# Mutating an antibody Fv against a DUF4180 protein

The target is a DUF4180 domain-containing protein from Bacillota.

Target sequence: MNYRVVNKNNVKYIEFASEAWKLSSEQDVVDCISICMEKDIYTIIFPSKVLSEDFFNLKTRLAGMALQKFINYHVKVAVIIEDEEQYNDRFKEMIMEANKGNNFRTFKNIQEAEIWISKL

Starting Fv, numbered sequentially along each chain: VH: QITLKESGPTLVKPTQTLTLTCTFSGFSLSKSRVYISWIRQPPGKALEWLASIYWNGKKVNNPSLKSRLTVTKDTSKNQVVLTMTNMDPVDTATYYCARFPLLIQLLGPEVVWGQGTLVTVSS VL: DIQMTQSPSSLSTSVGDRVTITCRASQGIYKYLAWYQQKPGKAPKLLIYAADNLQSGVASRFSGSGSGTDFTFTISSLQPEDVATYFCQQLFSPYLTFGQGTKLEIK

Here is the predicted structure of the unmutated complex.
Amino acid sequence: MNYRVVNKNNVKYIEFASEAWKLSSEQDVVDCISICMEKDIYTIIFPSKVLSEDFFNLKTRLAGMALQKFINYHVKVAVIIEDEEQYNDRFKEMIMEANKGNNFRTFKNIQEAEIWISKL
Amino acid sequence: QITLKESGPTLVKPTQTLTLTCTFSGFSLSKSRVYISWIRQPPGKALEWLASIYWNGKKVNNPSLKSRLTVTKDTSKNQVVLTMTNMDPVDTATYYCARFPLLIQLLGPEVVWGQGTLVTVSS
Amino acid sequence: DIQMTQSPSSLSTSVGDRVTITCRASQGIYKYLAWYQQKPGKAPKLLIYAADNLQSGVASRFSGSGSGTDFTFTISSLQPEDVATYFCQQLFSPYLTFGQGTKLEIK
């Protein structure tokens, strides 16, 4: 699991970025929360490429569990999705519902995510 | 061997502040991904979670009791302390401290309960 | 808050009988569910963790099943020493909650 702490432009977050690692299990979700707690930073940016196929497949319940766990531990999450059209309709519906709240949001680029984080 | 033990007064008067100490051994709170919770049980009734303190010092209180509860830790003494203000006869219960992990597969191996201490609130 | 609704509240049955107790969570908790046995004056004893894993040192007549919102605890053949109160606990949320308990007696 590769991550870095980003502290710039009045925002602080943990960015996960790895070619080899993907968030694919409940243990990965708990590990992300644990890193937030150890760094005392409760904001995460995920590039969509670090989310597994199981995350995008709602039948696995991984995305639902992850969202609820992050909410319960007060972790704000931004996901960078450059092309939303590649995802199935059920996942798009989940994202539309999540974007109505202020806990889990999707953005086309990291700059938009940082603007959202700056207002948290 | 990991152990937790509750200590403090067994009798308090209404309106007084209760201070309970959980003394533990066999692990370091700051070096483990665990948390210590205070949980109480009125005689013959269900368990009620009061507050938790995590390895990083983060605290979570039961919202229904939030203003009455303070939880702190002293890592040099392997202690977690619960303070509960404005005690009332309805707060009469056995008070436990317990250790829990975050990971589902560790919910058995890492779970440890203290023996409990009965606190009676009476004039 | 995740509410845990446990059923039945009490149960009286015979040695050798199969005992079934259920817990329902008000929202999905996946497998973050533990089952405890508690005897008078004693701390809770963990029997089952992660919904269906037997704790080390616990008799094999105890078992659990379920995921999501519906969970079942079973004693395959009740023994005299199993007279106790049994309850579930969810640990999915940092706001821990417990079932109200099932008092088990032998008639």

All structures and outcomes here are computed predictions, not measurements, and real binding may differ.

## Heavy N56G

What happens when heavy N56 gives up its side chain?

The calculation favors N56G, and this candidate becomes the parent. In CDR-H2, the asparagine rests against target M37 and hydrogen-bonds to its backbone and to target Y42. Glycine only grazes M37, which heavy L102 now reaches. Polar groups must shed water to pair, so the original bonds may be worth less than they appear.

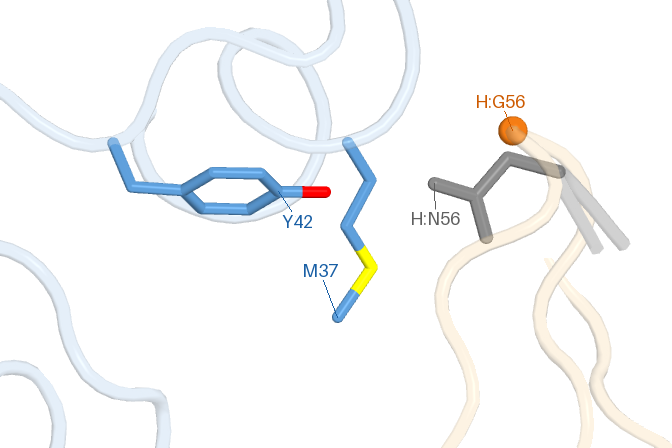
Heavy N56G beside target M37 and Y42, with the old side chain gray, the new one orange and target residues blue. The close-ups each come from a single predicted structure, whose polar contacts are dashed; a bond that most other predictions lack is treated as absent in the text.

## Heavy R33N

Can a neutral amide replace the arginine in CDR-H1?

R33N is predicted to destabilize the complex greatly. The arginine lies against target S34 and forms salt bridges with target D31 and E38. Asparagine offers only a hydrogen bond to S34, and heavy L102 leaves target M37. This acidic patch seems to need a long, positive side chain.

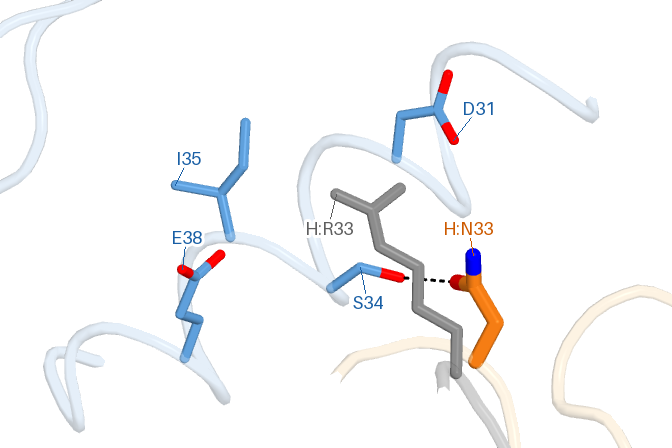
Heavy R33N with target D31, S34, I35 and E38.

## Heavy Q105Y

How does an aromatic ring fare at heavy 105, in CDR-H3?

Q105Y is disfavored by the calculation, so the parent stays. Glutamine hydrogen-bonds to target Q27, whereas tyrosine finds no lasting partner. The cost may come from the lost bond, the added bulk or both.

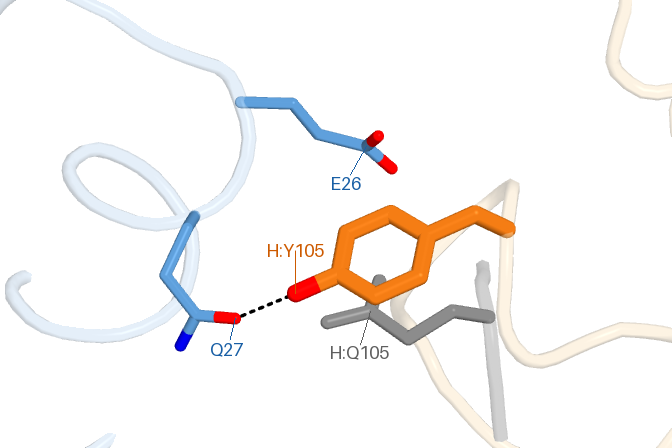
Heavy Q105Y with target E26 and Q27.

## Heavy K58W, light Q27T and light P94L

What comes of mutating CDR-H2, CDR-L1 and CDR-L3 together?

The calculation strongly disfavors this candidate. Heavy K58W trades contact with target Y42 for target M37 and Y73, while light Q27T gives up a faint touch on target Q68. Light P94L keeps target N72 and Y73 and adds H74.

Nearby, light Y32 gains a hydrogen bond to target K69, but those from the light F92 backbone to K69 and from light Y95 to target H74 disappear. The larger side chains may disturb their neighbors, though no single mutation can be blamed.

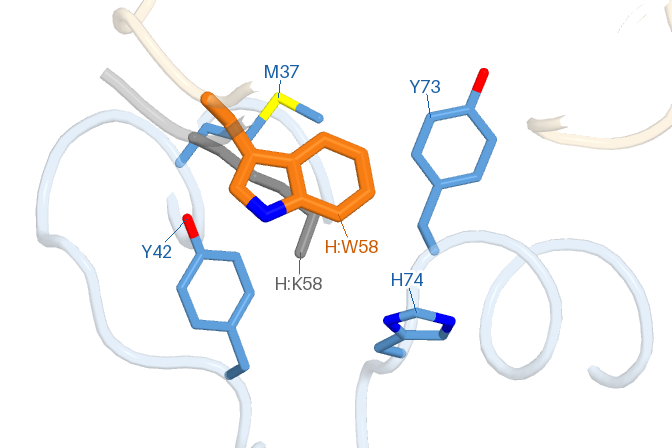
Heavy K58W with target M37, Y42, Y73 and H74.

## Heavy G56T, light Y32W and light N53K

How does the complex respond to threonine, tryptophan and lysine at these positions?

Together they are predicted to stabilize it, and all are carried forward. Heavy T56 settles against target M37 and E38, where glycine hardly reaches M37. Heavy W55 gains a hydrogen bond to E38, although heavy L102 loses M37.

In CDR-L1, light W32 retains the tyrosine's hydrogen bond to target E26 and its contact with target K69, and extends to target V30. Light 53, in CDR-L2, has no stable contact either way. Fuller packing plausibly explains the gain, but the credit cannot be divided.

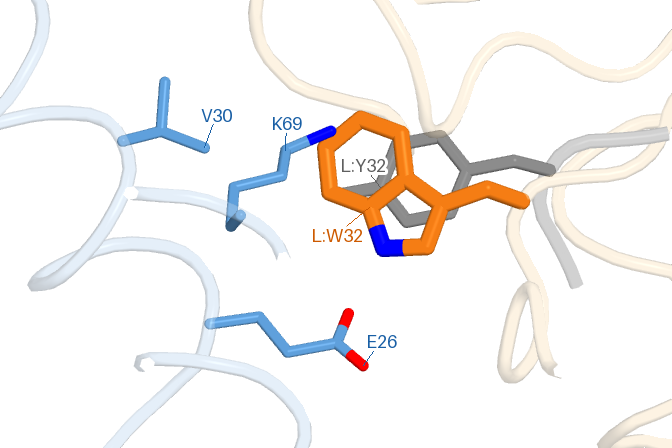
Light Y32W with target E26, V30 and K69.

## Heavy Y54V, heavy W55K and light W32Y

What if CDR-H2 trades its rings for valine and lysine while light 32 returns to tyrosine?

A large destabilization is predicted. Heavy V54 keeps target M37 but loses Y73. Heavy K55 touches only target E38, without a salt bridge, giving up the tryptophan's hydrogen bond and its contacts with target S34 and M37. Light Y32 holds target K69 but not E26 or V30. The combined loss of aromatic surface is a likely cause.

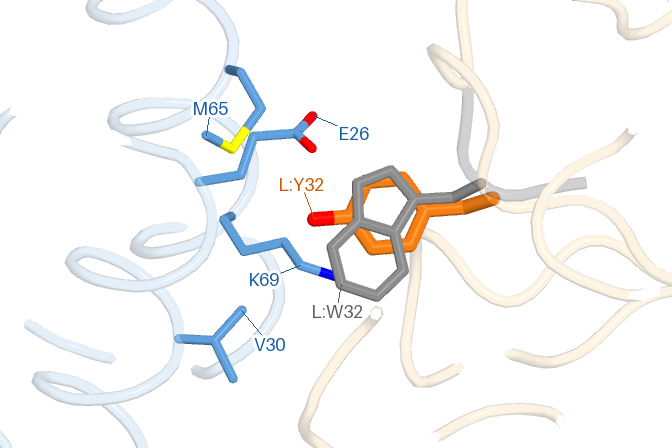
Light W32Y with target E26, V30, M65 and K69.

## Heavy L29F

What does a larger hydrophobic residue do at heavy 29?

L29F is favored by the calculation and joins the parent. Neither leucine nor phenylalanine at this CDR-H1 position holds on to the target, although heavy Q105 gains a hydrogen bond to target E26. Direct contacts do not explain the result, which may reflect a shift in the loops.

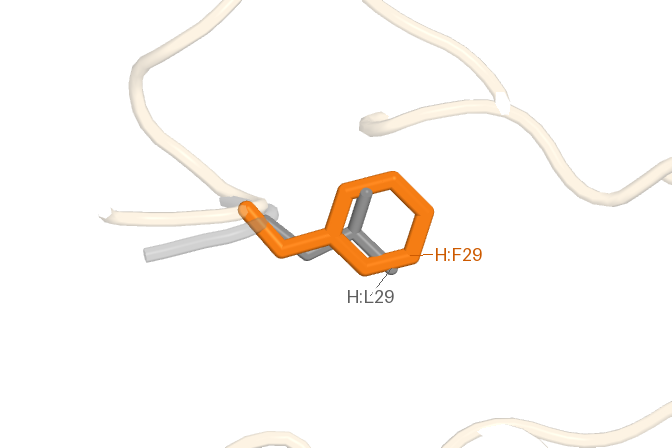
Heavy L29F, with no target residue near enough to draw.

## Heavy R33G

Is glycine an option at heavy 33?

R33G is strongly disfavored by the calculation. The salt bridges to target D31 and E38 vanish, along with the arginine's contact with target S34. Heavy L102 picks up S34, apparently to little avail. As with asparagine, the likely problem is that the carboxylates lose their positive partner.

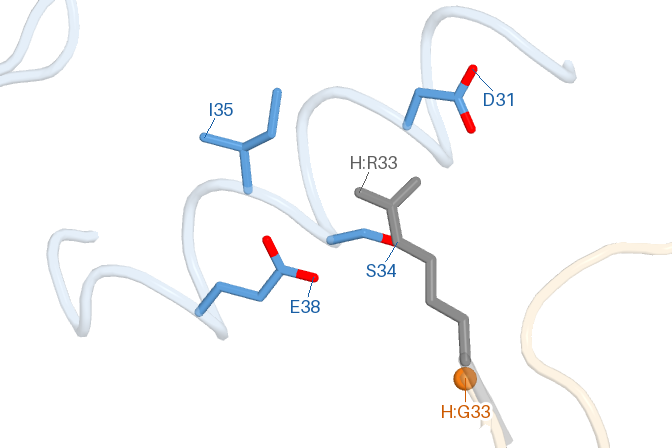
Heavy R33G with target D31, S34, I35 and E38.

## Heavy W55A and light F92N

What follows from shrinking an aromatic residue on each chain?

The pair is predicted to destabilize the complex severely. In the parent, heavy W55 covers target S34, M37 and E38, and light F92 covers target M65, Q68 and K69. The candidate cannot be placed reliably on the target, so its contacts, and each mutation's share of the loss, are unknown.

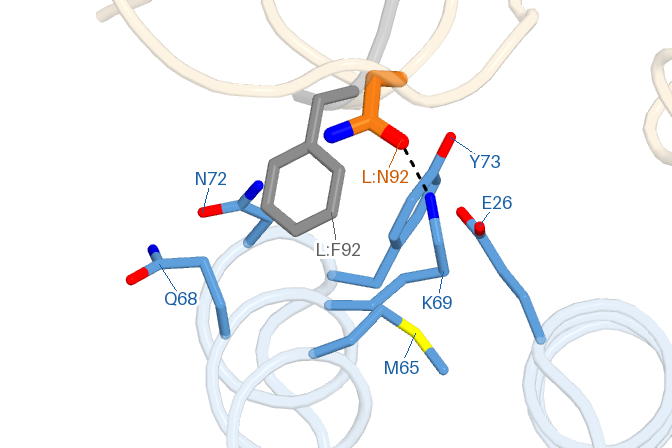
Light F92N with target E26, M65, Q68, K69, N72 and Y73.

## Heavy T56I and heavy Q105R

How do a more hydrophobic heavy 56 and a positive heavy 105 combine?

The calculation disfavors them, and neither is kept. Isoleucine meets target M37 and E38 just as threonine does. Arginine loses the glutamine's hydrogen bond and packing with target E26 and forms no salt bridge. The visible loss is at heavy 105, but isoleucine could also contribute.

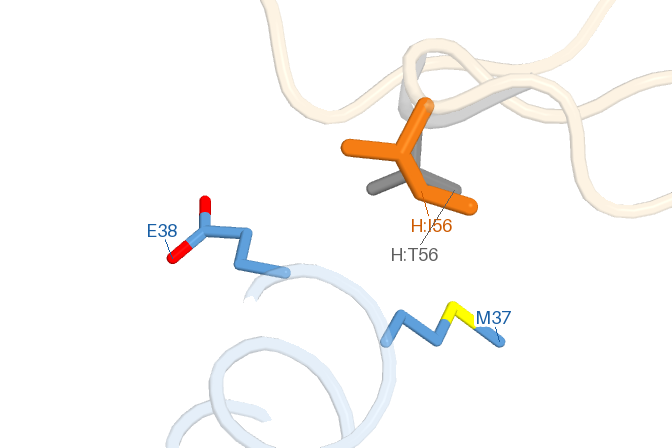
Heavy T56I with target M37 and E38.

## Light P94L

What does this CDR-L3 mutation do alone?

P94L is predicted to destabilize the complex. Proline sits against target N72 and Y73, while leucine lies against Y73 and H74 and makes a backbone-to-backbone hydrogen bond with N72. Light Q27, F92 and S93 also gain contact with N72.

However, heavy Y54 leaves target Y73, light F92 leaves target M65, and light Y95 loses its bond to target H74. Proline's rigid ring may hold a loop shape that matters more than the added contacts.

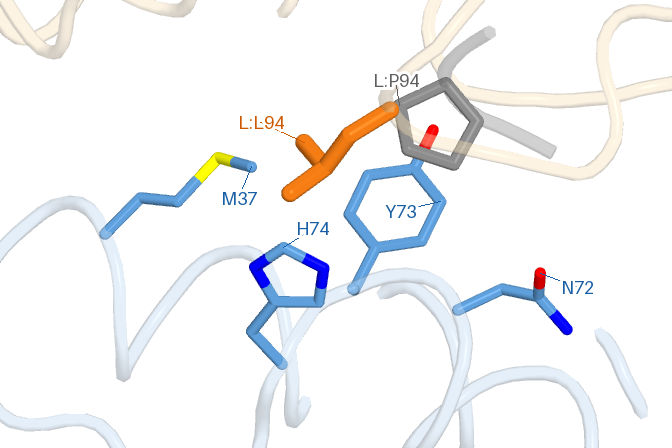
Light P94L with target M37, N72, Y73 and H74.

## Heavy W55N

Can a smaller hydrogen-bond donor stand in for heavy W55?

The calculation disfavors W55N by a wide margin. Asparagine keeps none of the ring's contacts with target S34, M37 and E38. Heavy R33 also loses its salt bridge to E38, and heavy L102 leaves target Y73. Tryptophan therefore seems both to cover the helix and to support neighboring interactions.

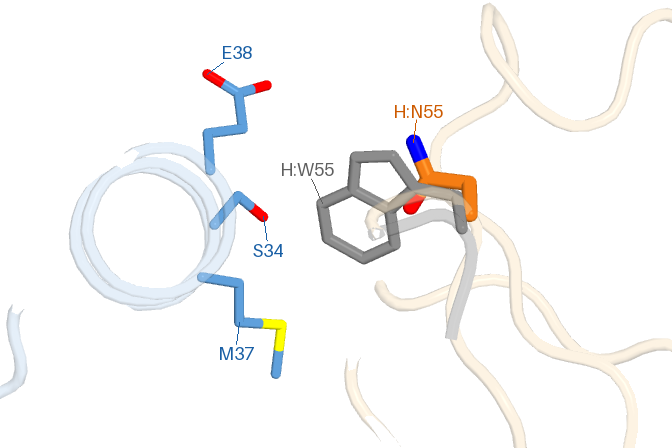
Heavy W55N with target S34, M37 and E38.

## Light W32R

Does a positive charge suit light 32?

W32R is predicted to be strongly destabilizing. Tryptophan leans on target V30 and K69. Arginine gives up that packing for a salt bridge with target E26, which brings its charge close to K69. Repulsion and lost nonpolar contact probably outweigh the new pairing.

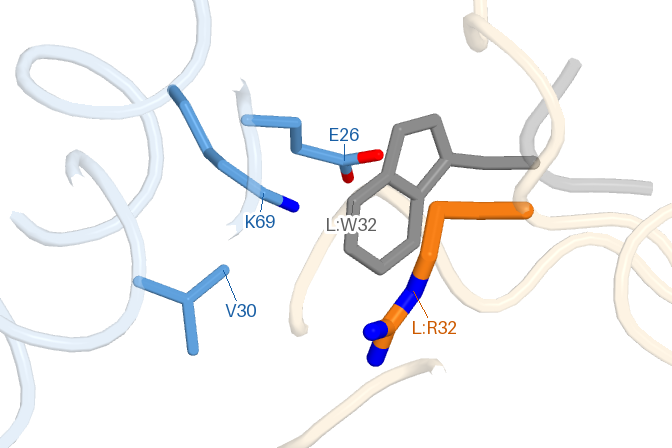
Light W32R with target E26, V30 and K69.

## Heavy K58L and light P94L

What about leucine at both positions?

This candidate is disfavored by the calculation. Heavy 58 moves from target Y42 to M37, and light 94 from target N72 and Y73 to Y73 and H74. Light F92 and S93 pick up N72, while heavy Q105 loses its bond to target E26. Because P94L is disfavored alone, the effect of K58L remains unclear.

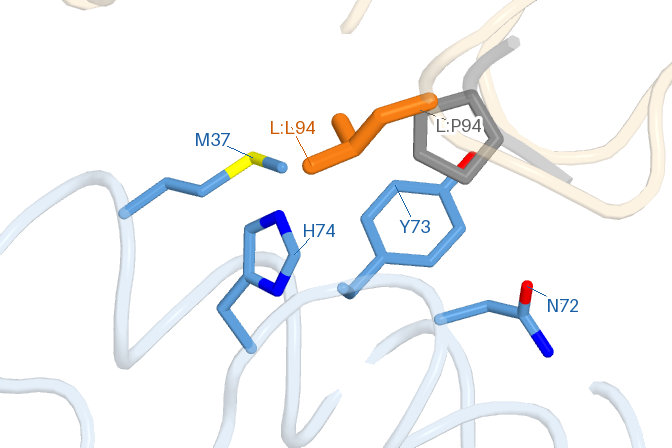
Light P94L with target M37, N72, Y73 and H74.

## Heavy Q105S and heavy P109N

What do small polar residues do at these CDR-H3 positions?

The pair is predicted to stabilize the complex and is kept. Serine drops the glutamine's hydrogen bond and packing with target E26, which heavy L103 now touches. Heavy 109 has no persistent target contact as either proline or asparagine.

The contacts explain little, and neither mutation is tested alone. The loop may settle better, or heavy 105 may accommodate serine more easily than bulky tyrosine or arginine.

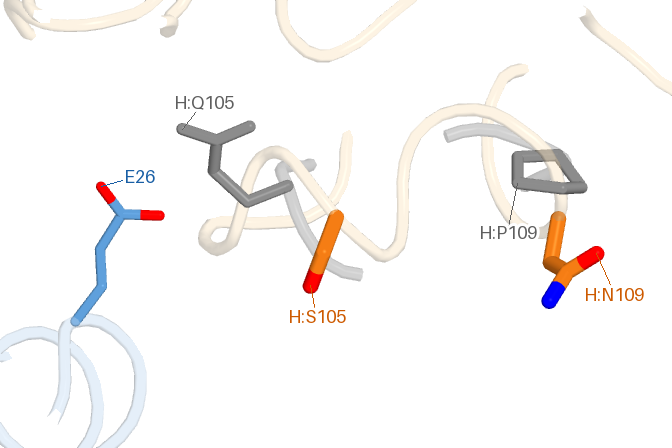
Heavy Q105S and P109N with target E26.

## Heavy L29F, N56T, Q105S and P109N with light Y32W and N53K

The candidate carrying these mutations is the best overall. The calculation favors it far above the starting Fv and predicts its interface with confidence.

Final sequence: VH: QITLKESGPTLVKPTQTLTLTCTFSGFSFSKSRVYISWIRQPPGKALEWLASIYWTGKKVNNPSLKSRLTVTKDTSKNQVVLTMTNMDPVDTATYYCARFPLLISLLGNEVVWGQGTLVTVSS VL: DIQMTQSPSSLSTSVGDRVTITCRASQGIYKWLAWYQQKPGKAPKLLIYAADKLQSGVASRFSGSGSGTDFTFTISSLQPEDVATYFCQQLFSPYLTFGQGTKLEIK

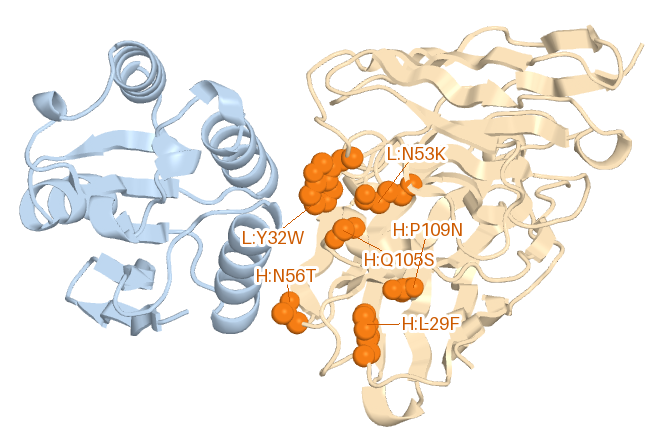
The whole final complex, with the target pale blue, the binder pale orange and side chains that differ from the start as orange spheres.

What, then, does this target want? Along the helix bearing target D31, S34, M37 and E38, the predictions favor arginine at heavy 33 to bridge the acids and tryptophan at heavy 55 to cover the surface. Between target V30 and K69, they favor a broad, uncharged ring at light 32. Beside target N72 and Y73, they prefer proline to leucine at light 94.

Aromatic heavy Y54 and light Y30, F92 and Y95, aliphatic heavy L102 and L103, and heavy K58 also line the modelled interface, though none is tested alone. The favored candidates add glycine or threonine at heavy 56, phenylalanine at heavy 29, and serine at heavy 105 together with asparagine at heavy 109.

The predictions argue against neutralizing heavy 33, stripping interface rings, putting tyrosine at heavy 105, or seeking a salt bridge to target E26 that places a positive charge beside target K69.